# Fitting a nanobody to a loop and helix of ThiS

The site on ThiS, a sulfur carrier protein from Pseudomonadota, mixes acidic side chains with proline, alanine and leucine across loops, a short strand and a helix. A binder has to cover the nonpolar surface without stripping water from carboxylates that it cannot supply with other partners.

Target sequence: MRNTAETAAGHIRVNGEERPVDGPLTVADLVAALDMTQRRIAVEINGRIVARSGFAHSVIVPGDRVEIVVAVGGG

Starting nanobody (VHH): EVQLVESGGGLVQAGESLRLSCAASGSISGVLSMGWYRQPPGKQREGVAAITGHGLTSYAESVKGRFAISKANAKNTVYLQMNSLRPEDTAVYYCKVSDLKGFYWGQGTQVTVSS

Predicted starting complex, target first:
Amino acid sequence: MRNTAETAAGHIRVNGEERPVDGPLTVADLVAALDMTQRRIAVEINGRIVARSGFAHSVIVPGDRVEIVVAVGGG
Amino acid sequence: EVQLVESGGGLVQAGESLRLSCAASGSISGVLSMGWYRQPPGKQREGVAAITGHGLTSYAESVKGRFAISKANAKNTVYLQMNSLRPEDTAVYYCKVSDLKGFYWGQGTQVTVSS
């Protein structure tokens, strides 16, 4: 039997800070929780760039590192 | 402040079904996920199922195919449909709401499955 005990409280790292999570989430979920849906942002998961078109389908799992950068000059 | 009200627990025989509900009240901004944990007798609390705001679900392997989590977005309510219950599913079931800063727990509802 495969143990999924990580569905107990786990963490992701967002811009260097540990954040508790209950399990996998999408980039869209994270962006919405941060109230950044309408912002021009760049997102990386573990060093891999995630295009905005992929936010709804790109999954973040406990243990992942996420970098979010707000674009200020690209208007 | 968020308050969580659980319902639907009880005593059933193996093979039967139960549906748990957890209604969240208060201002809920920045919620990342809602879900269910359980604490079997004499054991540590373990995750059962979770659903994110976008609707991504996750399940413990021991309940996959038997339990289904769902959400009624307009009512801030999460449900756990528990089918084909087994005695090892006996536990106190807790609703949990998480945001990026922390979480809220319900009071727990007892589920007892007799053989």

All structures and binding effects described here are computed, and none has been measured. Numbering is sequential along each chain, not an antibody scheme, and residues belong to the binder unless assigned to the target. Each round modifies the parent sequence, the best design so far, and its substitutions carry forward only if the variant comes out ahead.

## Round 1

V31L, A50M and G53V together come out ahead in the prediction and enter the parent sequence. In CDR2, Ala50 only grazes target Asp22, whereas Met50 lies against target Gly23 and Pro24. Leu31 and Val53 make marginal contact. Framework Tyr37 gains packing on target Asp22, while Ser33 loses its hydrogen bond there and Leu32 leaves target Leu25 and Asp29. Methionine's reach over the loop plausibly helps, though its effect is not isolated.

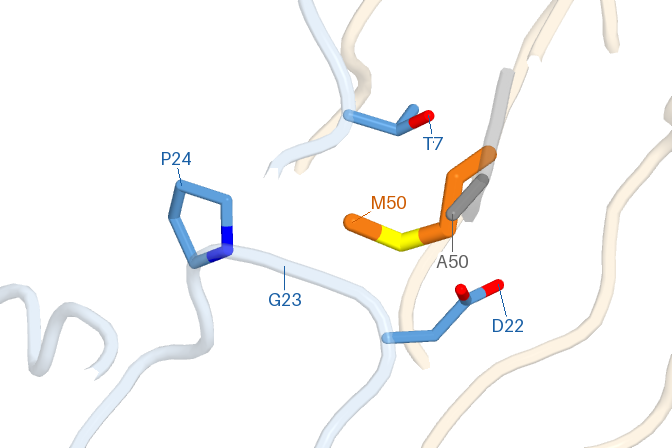
A50M beside target Thr7, Asp22, Gly23 and Pro24, with the old side chain gray, the new one orange and target residues blue. Each close-up shows one of several predicted models, with close polar atoms joined by dashes; some don't hold up in repeat predictions, and the text doesn't count them.

## Round 2

With T52W, L56Y and F103W, the design is predicted to bind far more weakly. In the parent sequence, Thr52 hydrogen-bonds to target Asp29, Leu56 covers target Pro24 to Thr26 and Val59, and Phe103 of CDR3 rests on target Pro20 to Asp22. The variant has no reliable binding pose, possibly because the larger rings overcrowd these sites.

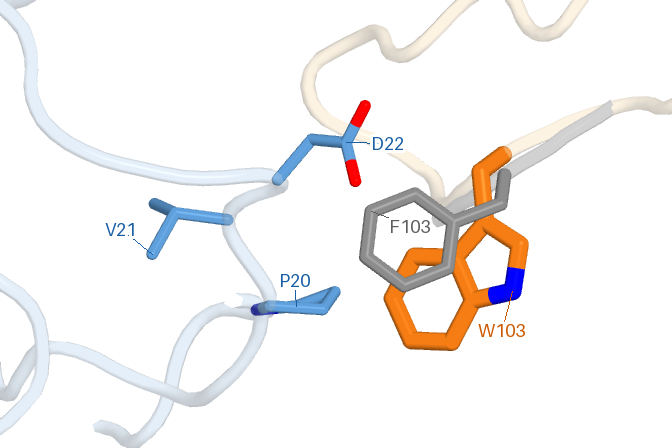
F103W near target Pro20, Val21 and Asp22, with the variant overlaid on the parent's pose.

## Round 3

The combination of S58Y, L100E and G102S is far inferior by the score. Ser58 and Gly102 have little contact to lose, but Leu100 in CDR3 sits against target Arg19, Ala33 and Leu34. No dependable complex emerges. A carboxylate may suit that largely nonpolar patch poorly, even with arginine nearby.

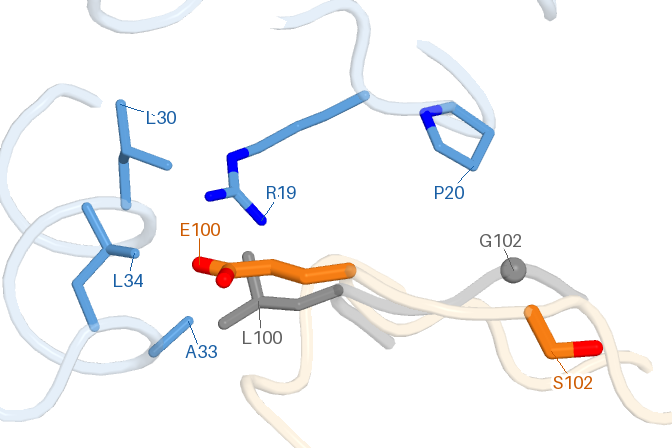
L100E and G102S superimposed on the parent's pose, near target Arg19, Pro20, Ala33 and Leu34.

## Round 4

T52S alone comes out behind in the prediction. Serine keeps the hydrogen bond to target Asp29 but loses threonine's packing against target Leu25 and Asp29. The side chains differ by a methyl group, so this CDR2 position appears to need nonpolar contact as well as a hydroxyl.

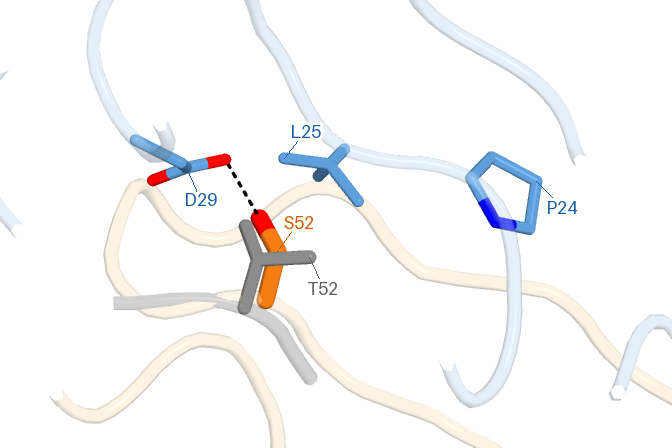
T52S beside target Pro24, Leu25 and Asp29.

## Round 5

L32N, S33Q and L100F give weaker predicted binding. In CDR1, Asn32 retains leucine's contact with target Ala33, and Gln33 makes new hydrogen bonds to the target backbone from Asp22 to Pro24. The pose shifts, however, and Phe100 trades target Arg19 and Leu34 for Val21, Leu25 and Leu30. The added bonds apparently do not pay for the other changes.

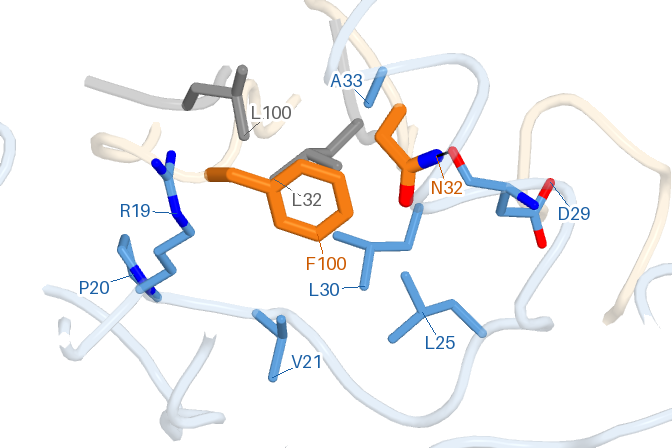
L100F and L32N among target Arg19, Val21, Leu25, Leu30 and Ala33.

## Round 6

A variant carrying G30V, S98G and F103D falls far behind in the prediction. Val30 gains packing on target Ala32 and Ala33, but neither Gly98 nor Asp103 holds a steady contact, and Leu56 slips off target Thr26 and Val59. Asp103 also replaces a ring beside target Asp22 with a like charge, which may contribute.

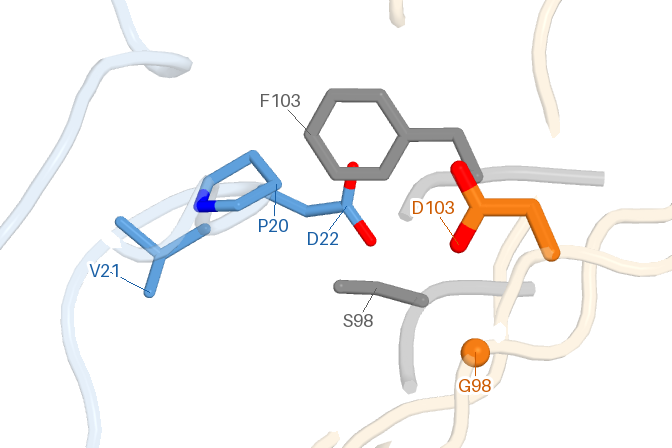
F103D and S98G near target Pro20, Val21 and Asp22.

## Round 7

Predicted binding is much weaker with L32N, S58N and L100R. The variant cannot be placed reliably on the target. Both replaced leucines touch target Ala33 in the parent sequence, so losing nonpolar cover on the helix is a reasonable explanation.

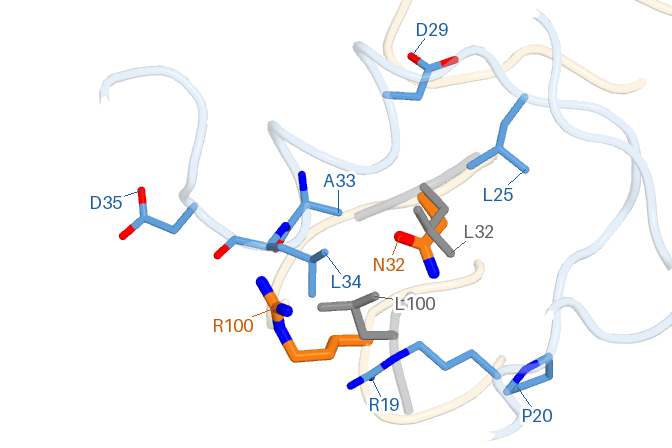
L32N and L100R laid over the parent's pose, near target Arg19, Ala33 and Leu34.

## Round 8

M50F, L100F and F103L yield a design inferior by the score. The pose moves, and Phe50 meets target Asp22 in place of Gly23 and Pro24. Phe100 gains a backbone hydrogen bond to target Arg19 but leaves target Ala33, while Leu103 has no lasting contact. Hydrophobic character alone does not seem to preserve the fit.

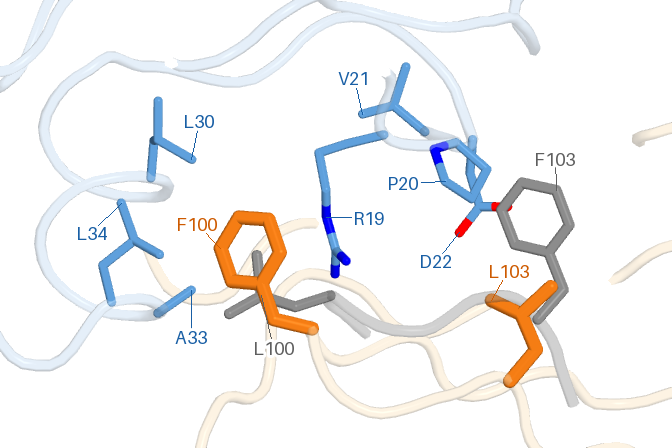
L100F and F103L with target Arg19 to Asp22, Leu30, Ala33 and Leu34.

## Round 9

T52F, L56N and L100D put the design far behind in the prediction, with no credible pose. Phe52 lacks the hydroxyl that serves target Asp29, and two well-packed leucines become polar or charged. Any of these could be responsible.

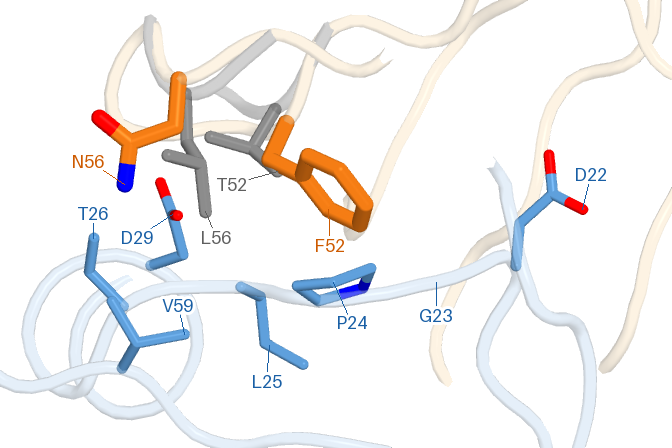
T52F and L56N overlaid on the parent's pose, beside target Pro24, Leu25, Thr26, Asp29 and Val59.

## Round 10

The S58G, L100M and F103I variant is predicted to bind far more weakly. Its placement is uncertain, so contacts cannot explain the loss. Both CDR3 replacements remain nonpolar, leaving altered shape, or glycine's flexibility in CDR2, as possible causes.

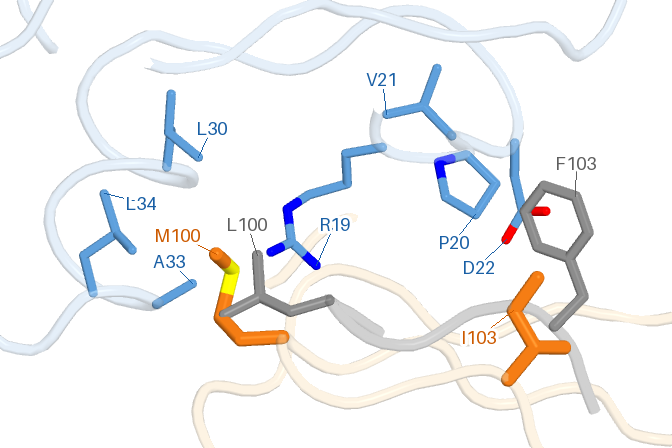
L100M and F103I with target Arg19 to Asp22, Ala33 and Leu34.

## Round 11

Together, T52M, S58Q and S98Y are far inferior by the score, and no trustworthy pose results. The original serines only brush target Pro24 and Asp22. Thr52 has more to lose, since methionine cannot reproduce its hydrogen bond to target Asp29, but added bulk at any of these positions could matter.

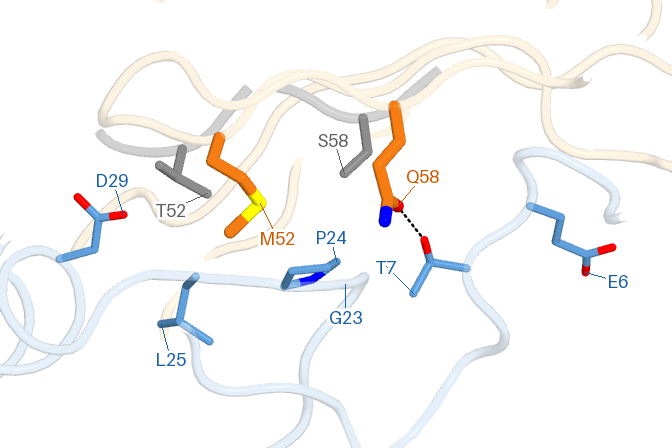
T52M and S58Q near target Glu6, Thr7, Pro24, Leu25 and Asp29.

## Round 12

L32Y, Y59L and F103M come out behind in the prediction. Tyr32 moves from target Ala33 to Val21 and Leu25 and bonds to the backbone of target Asp22. Ser33 and Ser98 also gain bonds to that aspartate, but Tyr37 loses its hold on it. Met103 only skims the target, and position 59 stays out of contact. Exchanging partners around the aspartate may bring little benefit.

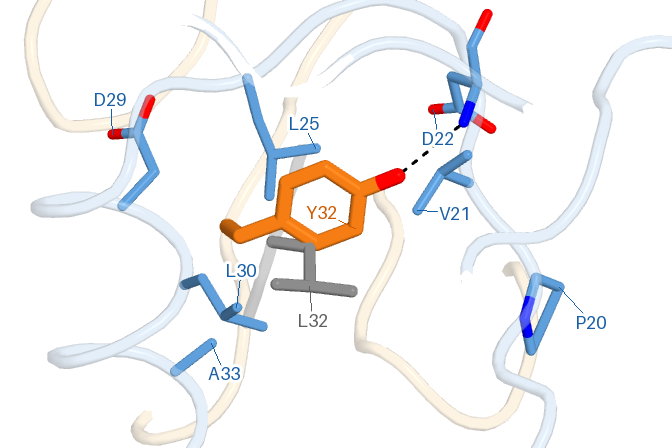
L32Y among target Val21, Asp22, Leu25 and Ala33.

## Round 13

With L56S, D99M and L100V, predicted binding is much weaker and the pose is unresolved. Asp99 has no steady contact to lose. Shortening the leucines probably matters more, as Leu56 covers the target loop and Leu100 the end of its helix.

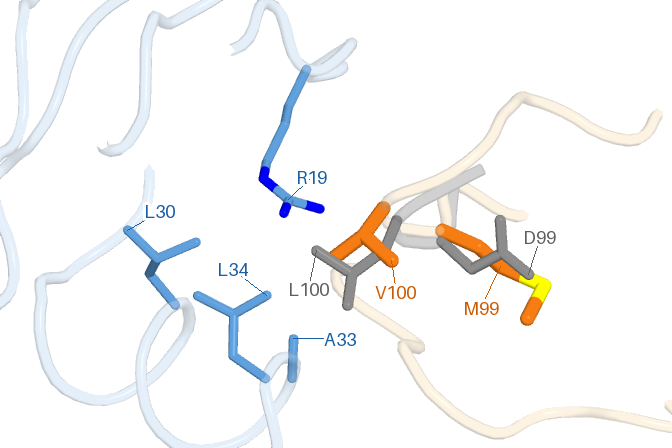
L100V and D99M near target Arg19, Leu30, Ala33 and Leu34.

## Round 14

The S33N, Y59K and F103R design is inferior by the score. Arg103 forms a salt bridge with target Asp22 in place of phenylalanine's packing, while Asn33 remains marginal and Lys59 makes no steady contact. Lys96 already pairs with that aspartate, so another cation may add little.

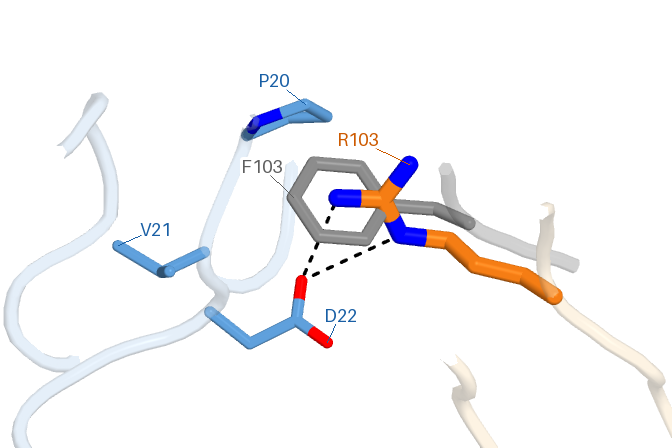
F103R beside target Pro20, Val21 and Asp22.

## Round 15

S58A, S98Q and D99T produce a design predicted to bind more tightly, which becomes the parent sequence. Where both serines make only glancing contact, Ala58 nestles against target Ala5, Thr7 and Pro24, and Gln98 against target Pro20 and Asp22. Thr99 stays off the interface.

Tyr59 now forms backbone-to-backbone hydrogen bonds with target Ala5 and Thr7, although Met50 loosens from target Pro24 and Phe103 leaves target Pro20 and Val21. A small nonpolar residue at 58 may let the target's N-terminal loop draw close, but no variant tests it alone.

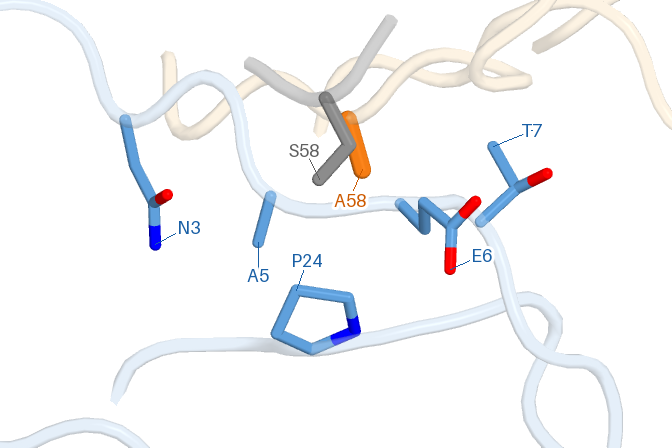
S58A with target Asn3, Ala5, Glu6, Thr7 and Pro24.

## Round 16

T52S, H54S and Q98W leave the design behind in the prediction. Trp98 spreads further over the target than glutamine, adding Val21, Gly23 and Leu25. Both serines keep hydrogen bonds to target Asp29 but give up packing on it, and Tyr59 loses its backbone pairing. Broader CDR3 contact does not appear to offset these CDR2 losses.

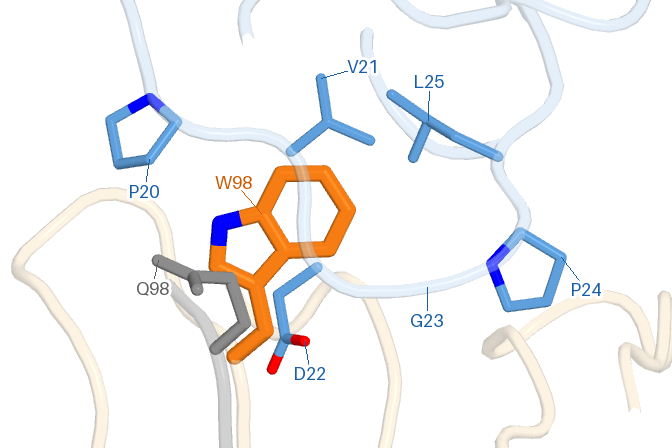
Q98W along target Pro20 to Leu25.

## Round 17

On its own, T52Q is far inferior by the score and leaves no reliable pose. Glutamine can form hydrogen bonds, but it is probably too long for the space threonine fills against target Leu25 and Asp29. With round 4, this suggests a narrow size requirement.

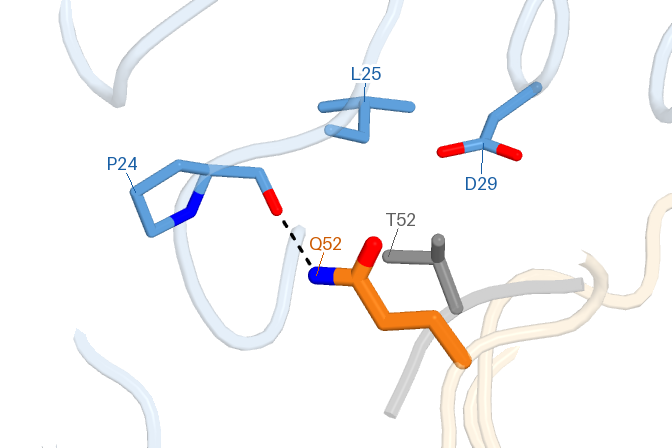
T52Q beside target Pro24, Leu25 and Asp29.

## Round 18

L31V, S33H and M50F give much weaker predicted binding, without a convincing pose. All three original residues touch the target only lightly in the parent sequence, so lost contacts explain little. The rings at 33 and 50 may crowd target Asp22.

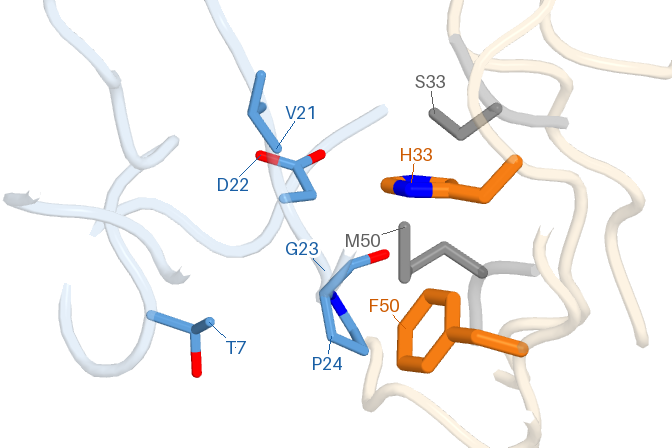
M50F and S33H near target Thr7 and Val21 to Pro24.

## Round 19

F103S is superior by the score and is kept. Phe103 has no steady target contact by this stage, and Ser103 has none either, while Ala58 gains contact with target Glu6. Removing an unused hydrophobic ring may help, but the contacts offer no direct explanation.

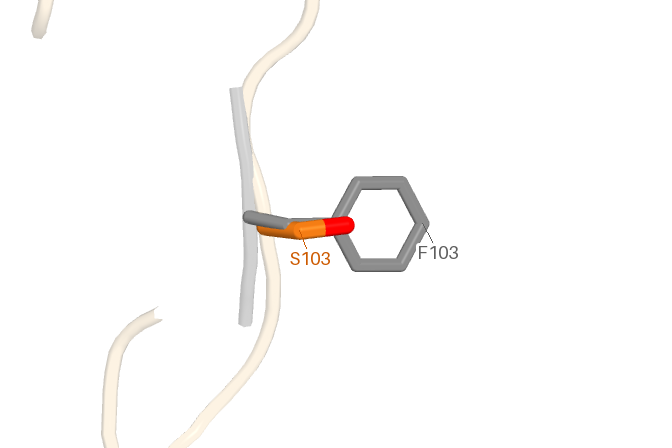
F103S, with no target residue close enough to be drawn.

## The resulting design

The best design carries V31L, A50M, G53V, S58A, S98Q, D99T and F103S. It comes out far ahead of the starting nanobody in the prediction, with a confidently modelled interface.

Final sequence: EVQLVESGGGLVQAGESLRLSCAASGSISGLLSMGWYRQPPGKQREGVAMITVHGLTAYAESVKGRFAISKANAKNTVYLQMNSLRPEDTAVYYCKVQTLKGSYWGQGTQVTVSS

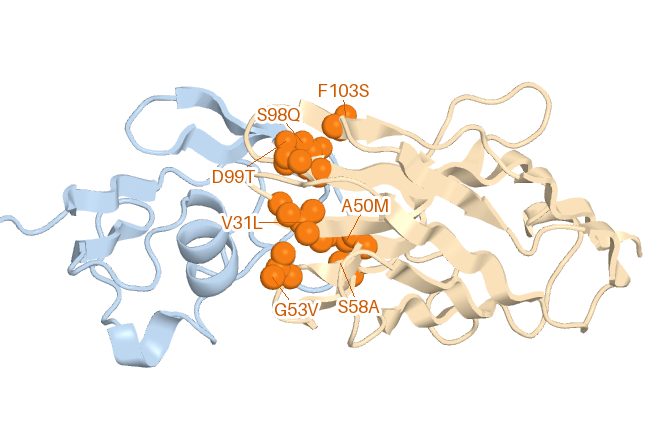
The whole complex, with the target pale blue, the binder pale orange and side chains that differ from the start as orange spheres.

## What this target wants from a binder

The predictions favor polar partners for target Asp22 and Asp29, surrounded by closely fitted nonpolar side chains. Target Asp22 takes a salt bridge from Lys96, hydrogen bonds from Ser33 and Tyr37, and packing from Gln98. Target Asp29 bonds with Thr52, His54 and the Val53 backbone. Threonine at 52 is the best-supported preference, since serine and glutamine each lose when tried alone.

The favored packing puts flexible Met50 and Leu56 on the loop around target Pro24, and Leu32 and Leu100 on the target helix. Small Ala58 sits beside the target's N-terminal loop, which pairs with the Tyr59 backbone. These preferences rest on combined substitutions and are less certain. Once position 103 is out of contact, serine is preferred to phenylalanine.

The predictions argue against resizing Thr52, replacing the leucines at 32, 56 and 100, or putting phenylalanine at 50. They also discourage adding a hydrogen bond, salt bridge or large ring at the expense of existing packing.